Minibinder design against an HTH gntR-type domain-containing protein from Actinomycetes

Target sequence: MRIVCEMREGWLTGGQVYRQIADRLRERITTRAYAPGTALPSETVLAAEFRVARNTVRRAFRILEDERLIVTVPSMGRVVLAADGGTTDVAYRYQVIARALRERIERQEFGPGDALPSEAELRWLYAASRNTVRLAFAQLEREGLVVSIQGKGRFVRTTPETS

Starting binder sequence: SSPVLEAARREAPKYANDFEGYLDLMENFKNDLLAYAARNPGVTLESARADVKAAYDTVFAIMADAGKYTEQQYADMREDGRDHLGIIDLMLQ

Co-folded model of the target and the binder:
Amino acid sequence: MRIVCEMREGWLTGGQVYRQIADRLRERITTRAYAPGTALPSETVLAAEFRVARNTVRRAFRILEDERLIVTVPSMGRVVLAADGGTTDVAYRYQVIARALRERIERQEFGPGDALPSEAELRWLYAASRNTVRLAFAQLEREGLVVSIQGKGRFVRTTPETS
Amino acid sequence: SSPVLEAARREAPKYANDFEGYLDLMENFKNDLLAYAARNPGVTLESARADVKAAYDTVFAIMADAGKYTEQQYADMREDGRDHLGIIDLMLQ
């Protein structure tokens, strides 16, 4: 009978296992085991590590996103944000790009439903990495200004507001 | 037939509108069943796996009849069941 020994080693027990996973990942972020601007291990990798379903890892990621420790970037996964107020190239550049695009949307340079500049154009314009450009778009998506349509790019949300 | 399986069947309808609660129920059910098996020498890991599978099949049927989840949530429920069975399959190796 070997179930007891294998179950006890490294297994999370008790209620709300997803919160315990979030706590462990938060520690890895704050100690820089996961560096700002890098992607976390995949859902599949972390699910195997913690011996949980992938949905449980997704719930932990949602906690970390709500705390602004990570952001989900389509086709890249979850990327660590700079949390300590220090400046990294990724944190600085993506905020600059997001602000520039937001101001252009507010000036009506892009109207509801219009396509935004491509990732390639923004990488060239801002001398920025693909990851940095994707972080800028993710921020605008969270703010409700932009939608991503898979295979087509990013567009200004069709629910306009003018105050 | 197991007390853990019967508890899961009893609790599942309470989550017909609560996908997050469903995920908690099934994670806890898997862990409780494995703990029960560890404390009861007559319960094998293979029979525990069969009970986890039976619980997911039964609970999914109840939730599918309720019609309360999105198609993506039902896909996530199927993934969830596969993942939990996969964890047990690794223990059988």
């Amino acid at each position: 009978m070997r179930i007891v020994c294998e179950m006890r080693e490294g297994w999370l027990t008790g209620g709300q296992v997803y919160r315990q996973i979030a706590d462990r990942l938060r520690e890895r972020i704050t100690t820089r085991a996961y560096a700002p601007g890098t992607a976390l291990p995949s859902e599949t990798v972390l699910a195997a590590e913690f011996r949980v379903a992938r949905n449980t890892v997704r719930r932990a990621f949602r906690i970390l996103e709500d705390e602004r420790l990570i952001v989900t970037v389509p086709s890249m996964g979850r990327v660590v944000l700079a949390a300590d107020g220090g400046t990294t190239d990724v944190a600085y550049r993506y905020q600059v790009i997001a602000r520039a695009l937001r101001e252009r949307i507010e000036r009506q340079e892009f109207g509801p439903g219009d396509a935004l500049p491509s990732e390639a154009e923004l990488r060239w314009l801002y001398a920025a990495s693909r990851n940095t450009v994707r972080l800028a778009f993710a921020q605008l998506e969270r703010e409700g200004l932009v939608v991503s349509i898979q295979g087509k790019g990013r567009f200004v949300r069709t629910t306009p507001e003018t105050s | 037939s197991s007390p853990v399986l019967e508890a899961a069947r009893r609790e599942a309808p309470k989550y017909a509108n609560d996908f997050e609660g469903y995920l908690d129920l099934m994670e806890n059910f898997k862990n409780d069943l494995l703990a029960y098996a560890a404390r009861n020498p007559g319960v094998t890991l293979e029979s525990a796996r069969a009970d986890v599978k039976a619980a997911y099949d039964t609970v999914f049927a109840i939730m599918a009849d309720a019609g309360k989840y999105t198609e993506q949530q039902y896909a996530d429920m199927r993934e969830d069941g596969r993942d939990h069975l996969g964890i047990i399959d690794l223990m059988l190796q």

All structures and shifts in binding described here come from computation, not from measurement.

1. The first mutant makes the changes K30→L and N31→F in the starting binder, which is the parent until a mutant improves on it. K30 hydrogen bonds to the backbone of target R51, while N31 only grazes target M7, W11, L12 and V17. Predicted affinity decreases. The mutant cannot be placed reliably on the target, but leucine cannot supply the lysine's hydrogen bond, which may contribute.

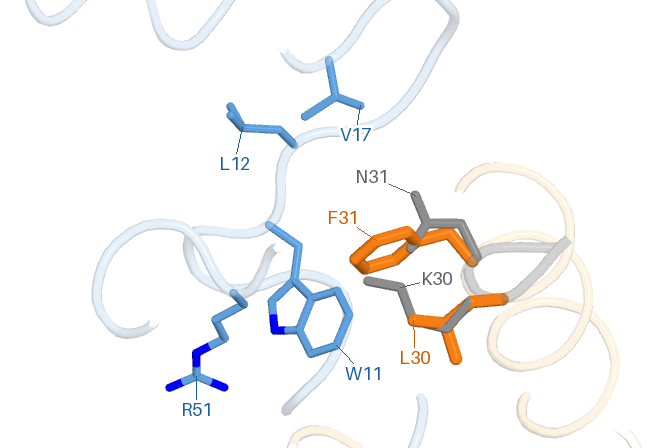
Binder changes K30→L and N31→F, with old side chains in gray, new ones in orange, and target W11, L12, V17 and R51 in blue. In every panel, a dashed line is a polar contact in that particular model; only those that persist from model to model count as bonds in the text.

2. D24→Y and E27→Y replace two acids on binder helix 2. D24 forms a salt bridge with target R59, and E27 rests against target V52 and hydrogen bonds to target T56. The pair is computed to be strongly unfavorable. No dependable complex emerges; lost charge and added bulk are both plausible causes.

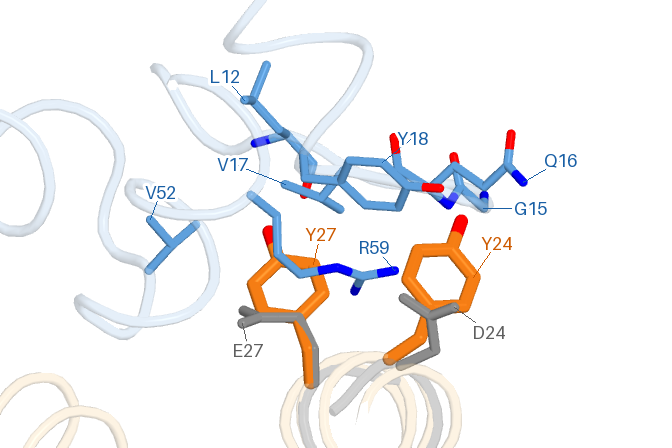
D24→Y and E27→Y, shown with target residues including V17, Y18, V52 and R59.

3. L23→T is combined with P41→V. L23 lies against target N55 and R59, whereas P41 sits in a loop without lasting target contact. These changes are expected to reduce affinity. The binding mode is uncertain, so a loss of packing by the shorter threonine cannot be separated from an effect on the loop.

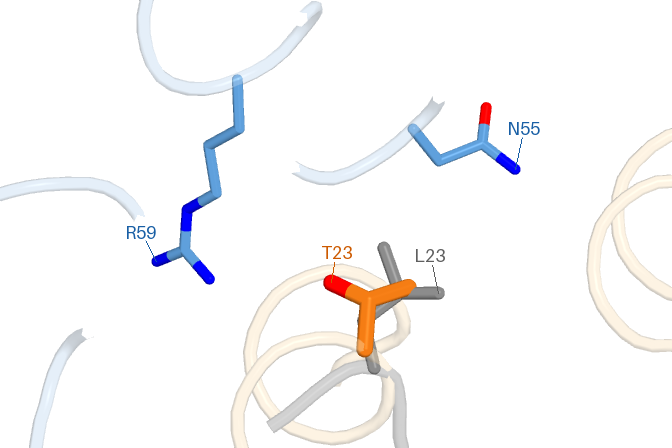
L23→T beside target N55 and R59.

4. D24→E lengthens the acid paired with target R59, and D76→H replaces a helix 4 residue whose backbone hydrogen bonds to target N55. Predicted affinity is lower than the parent's. There is no trustworthy bound structure, though altered salt bridge geometry or less negative charge near the target's arginines could be responsible.

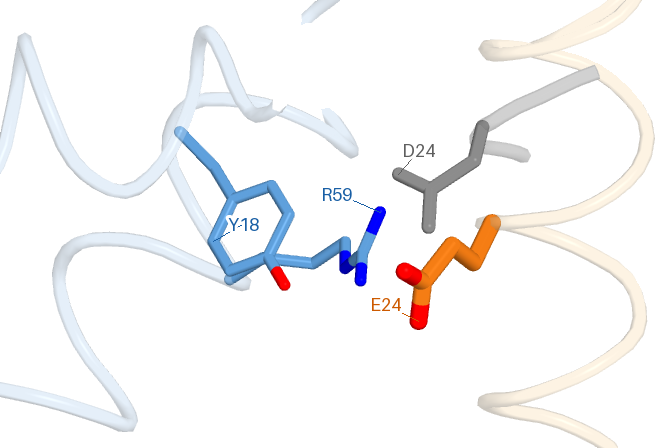
D24→E with target Y18 and R59.

5. E20→D shortens a helix 2 acid that leans on target R59 and forms a salt bridge with it. D80→T, on helix 4, replaces a hydrogen bond partner of target N55. Predicted affinity increases greatly, and this mutant becomes the parent. D20 keeps the contacts with R59 and adds a backbone hydrogen bond to it, while T80 settles against target A53. Binder N28 and N31 gain hydrogen bonds to the backbones of target G15 and L12, respectively. Binder D76 now bonds to target N55 through its side chain instead of its backbone, and binder L23 leaves N55. Threonine's methyl group may suit the small, nonpolar A53, but neither change can be credited alone.

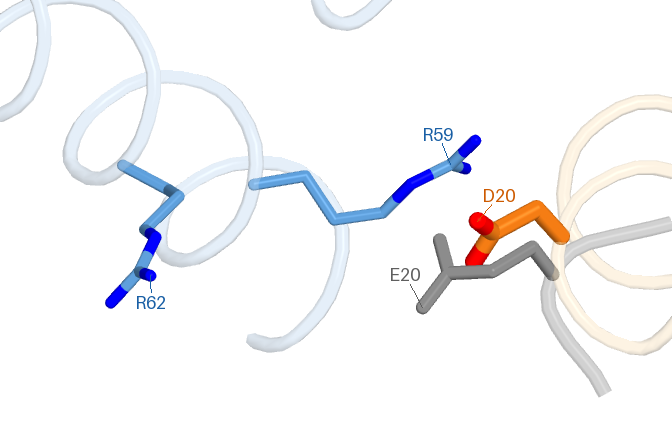
E20→D with target R59 and R62.

6. D83→K reverses a charge on helix 4. D83 sits against target A53 and R54, forming a salt bridge with R54 and a hydrogen bond to its backbone. The change is expected to hurt binding severely. No convincing placement is found, probably because lysine puts positive charge beside the arginine and cannot accept the backbone hydrogen bond.

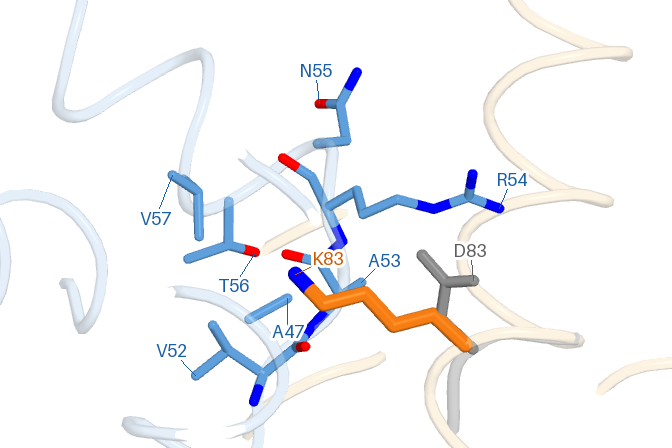
D83→K among target residues including A53, R54 and N55.

7. The next mutant carries N31→Q and I87→A. In the parent, N31 contacts target W11 and hydrogen bonds to both W11 and the target L12 backbone; I87 covers target R51 and V52. Predicted affinity is much lower. The binder shifts, leaving Q31 just brushing target V17 and A87 touching only R51. Some packing forms elsewhere, but binder D20 loses its salt bridge to target R59. The longer amide and the smaller hydrophobic side chain may both fit poorly.

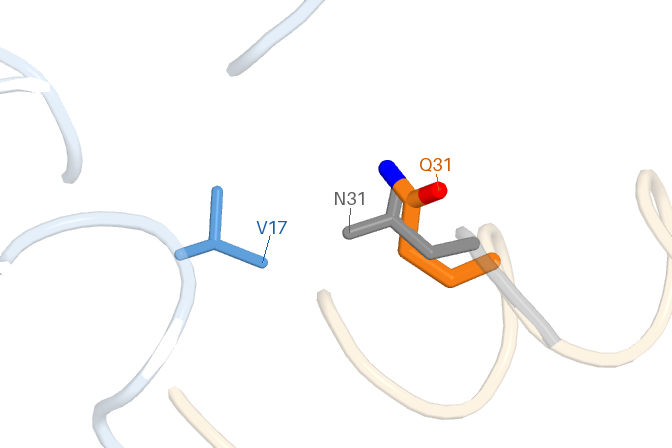
N31→Q near target V17, with the parent overlaid on the mutant's position.

8. E79→Q neutralizes a helix 4 acid that lies along target R54 and forms salt bridges with target R54 and R58. This is computed to be unfavorable. Q79 still touches R54, but the salt bridges disappear, as does the hydrogen bond from binder D76 to target N55. Since glutamine is similar in size, charge is probably what matters here.

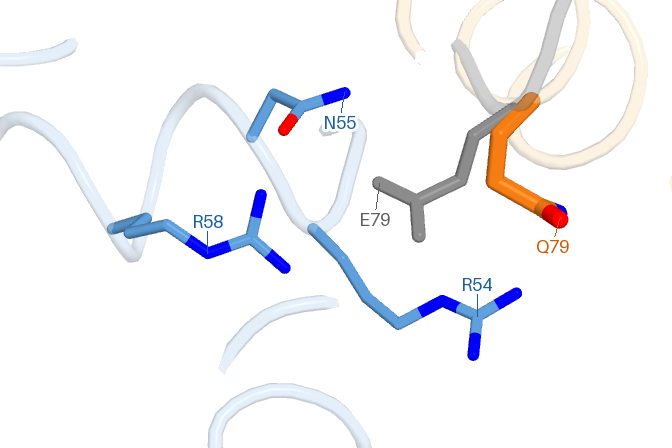
E79→Q with target R54, N55 and R58.

9. D83→Y puts an aromatic ring in place of the acid that engages the side chain and backbone of target R54. Predicted affinity decreases sharply. The complex is too uncertain to read contacts from, but as with lysine, the result suggests that this site prefers a compact acid.

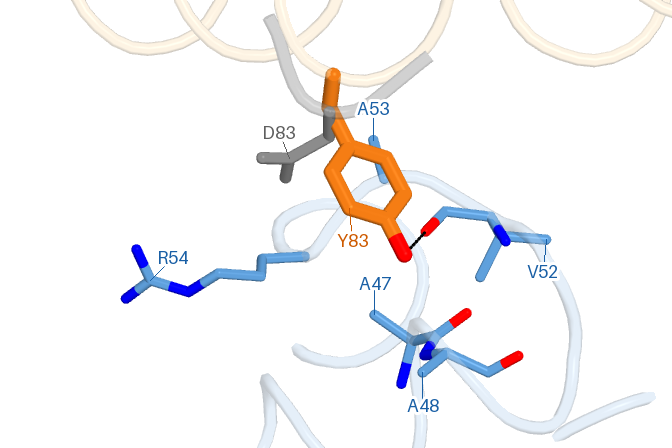
D83→Y with target A47, A48, V52, A53 and R54.

10. D20→Y and L34→Y alter helix 2, where D20 pairs with target R59 and L34 rests on target W11. Together they are expected to reduce affinity. Y20 lies against R59 without the salt bridge or hydrogen bond, and Y34 only skims target R2 and M7. The binder moves, and its D76 gains a salt bridge to target R58 while its E27 loses target V52 and A53. The new contacts apparently do not repay the losses.

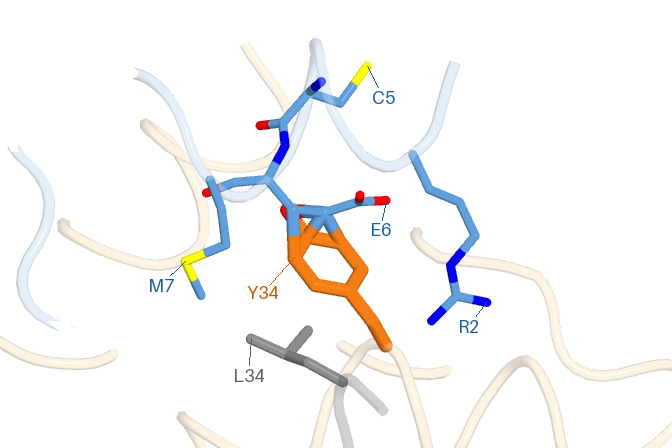
L34→Y near target R2, C5, E6 and M7, with the parent overlaid on the mutant's position.

11. D76→S trims the side chain that hydrogen bonds to target N55. Predicted affinity is essentially unchanged, and the parent is retained. S76 hardly reaches N55, which suggests that this hydrogen bond contributes little.

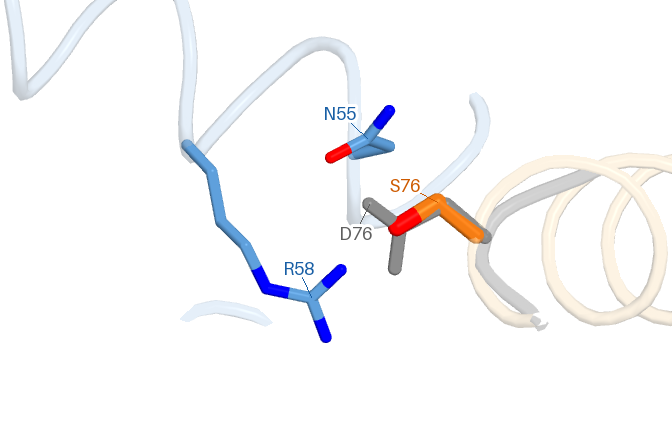
D76→S with target N55 and R58.

12. D20→E restores the original acid facing target R59, while D83→N removes the charge paired with target R54. The combination is expected to hurt binding. E20 forms salt bridges with target R59 and R62. N83 keeps the contact with target A53 and the hydrogen bond to the R54 backbone but loses the salt bridge, and neither it nor binder E79 packs against R54. That lost charge is a likely cause, although the changes are not tested separately.

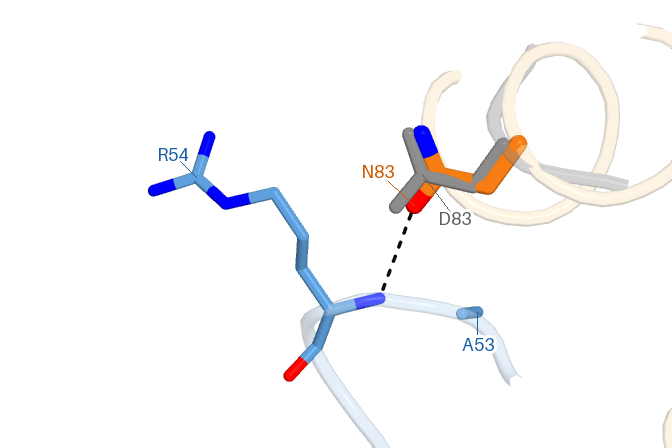
D83→N beside target A53 and R54.

13. L23→E puts an acid where leucine touches target R59, and D83→W replaces the aspartate held against target A53 and R54. The mutant is computed to be highly unfavorable. Its position on the target is unresolved. Tryptophan fits the pattern of poorly tolerated replacements for D83, leaving the effect of E23 unknown.

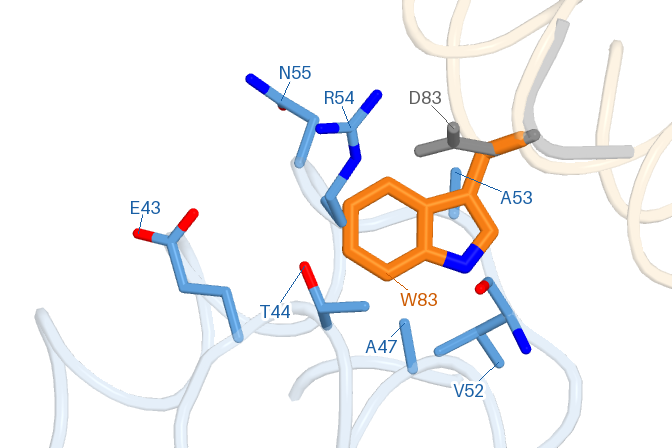
D83→W among target residues including A47, V52, A53 and R54.

14. N31→Y alone replaces the small amide that hydrogen bonds to target W11 and the target L12 backbone. Predicted affinity is lower. Y31 lies against target T13 instead, and the binder shifts. Its E27 loses target V52 and A53, although its D76 gains a salt bridge to target R58. As with glutamine and phenylalanine, the side chain may be too large for the parent's arrangement.

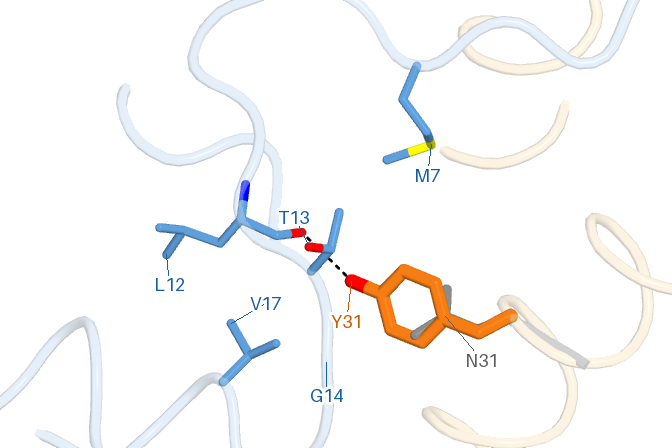
N31→Y near target M7, L12, T13, G14 and V17, with the parent overlaid on the mutant's position.

15. D24→P and N28→H both fall within helix 2. D24 pairs with target R59, and N28 hydrogen bonds to the backbone of target G15. These changes are expected to reduce affinity greatly. No reliable bound arrangement results; proline removes the charge and may distort the helix, while histidine may not reproduce the hydrogen bond.

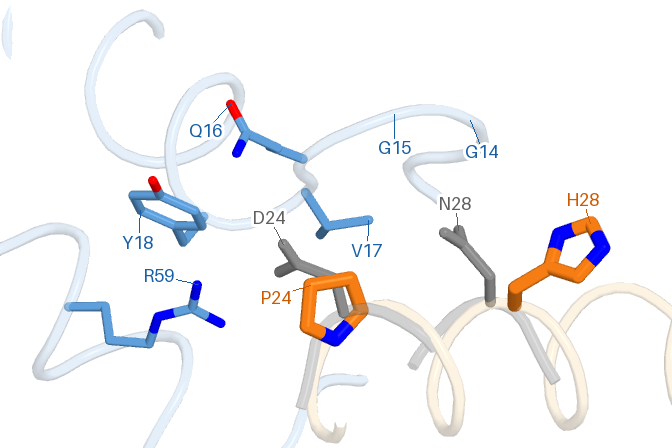
D24→P and N28→H with target residues including G15, Q16, Y18 and R59.

16. A8→L enlarges a helix 1 residue that has no persistent contact with the target. The change is expected to enhance affinity greatly, and the mutant becomes the parent. L8 also stays off the interface, while binder E27 gains packing against target V17. The contacts do little to explain so large an effect; leucine may improve packing among the binder's own helices.

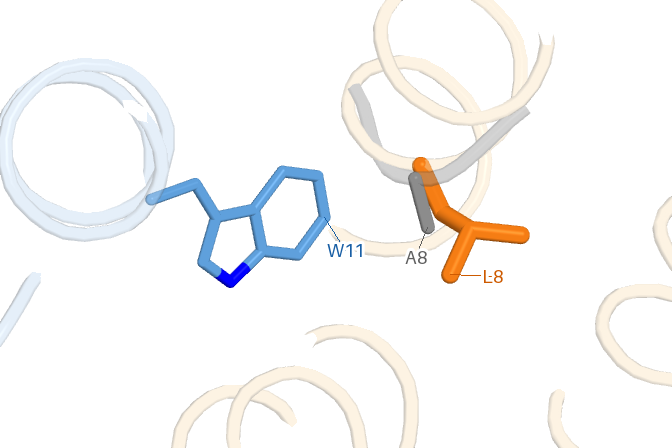
A8→L and target W11, with the previous parent overlaid on the mutant's position.

17. A7→G accompanies D20→F. A7, on helix 1, makes no stable target contact, and in this parent D20 only grazes target R59. Predicted affinity is far lower. F20 lies against R59 and makes a backbone hydrogen bond to it, but the binder moves, separating its L23 from R59 and breaking the hydrogen bond from its D24 to target Q16. Glycine may loosen helix 1, or the ring may displace its neighbors.

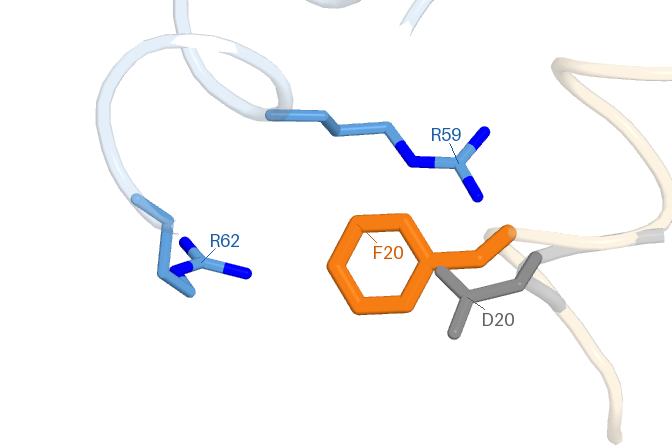
D20→F with target R59 and R62.

The best design is mutant 16, which carries A8→L, E20→D and D80→T. Its predicted affinity is much higher than that of the starting binder, and its interface is modelled with confidence.

Final binder sequence: SSPVLEALRREAPKYANDFDGYLDLMENFKNDLLAYAARNPGVTLESARADVKAAYDTVFAIMADAGKYTEQQYADMRETGRDHLGIIDLMLQ

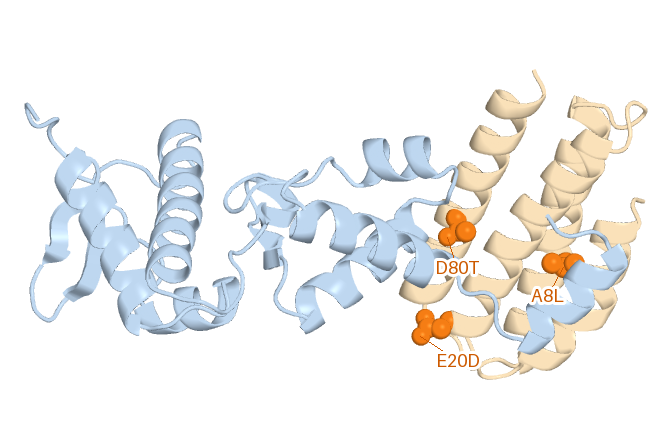
The final complex, with the target in pale blue, the binder in pale orange, and side chains that differ from the start as orange spheres.

The predictions favor a binder whose helices 2 and 4 present acids to the target's arginines. The clearest cases are a compact aspartate at binder position 83 for target R54 and a glutamate at 79 for target R54 and R58. Binder D24 pairs with target R59, and binder E27 engages target V17, V52, A53 and T56, although neither is changed on its own. Binder N28 and K30 supply hydrogen bonds to the target backbone, and a small asparagine is preferred at 31, even though it is not among the final model's main contacts.

Modelled packing comes from binder L23 on target R59, binder T80 and H84 on target A53, binder I87 on target R51 and V52, and binder M91 on R51. The predictions also favor binder D20 and T80 as a pair, and leucine at position 8 away from the interface, while position 76 tolerates serine. They disfavor removing the charge at 79 or 83, and every mutant with a new aromatic ring at the interface has lower predicted affinity. Shrinking binder L23 or I87 and placing proline or glycine in a helix also look best avoided, though that evidence comes only from combined changes.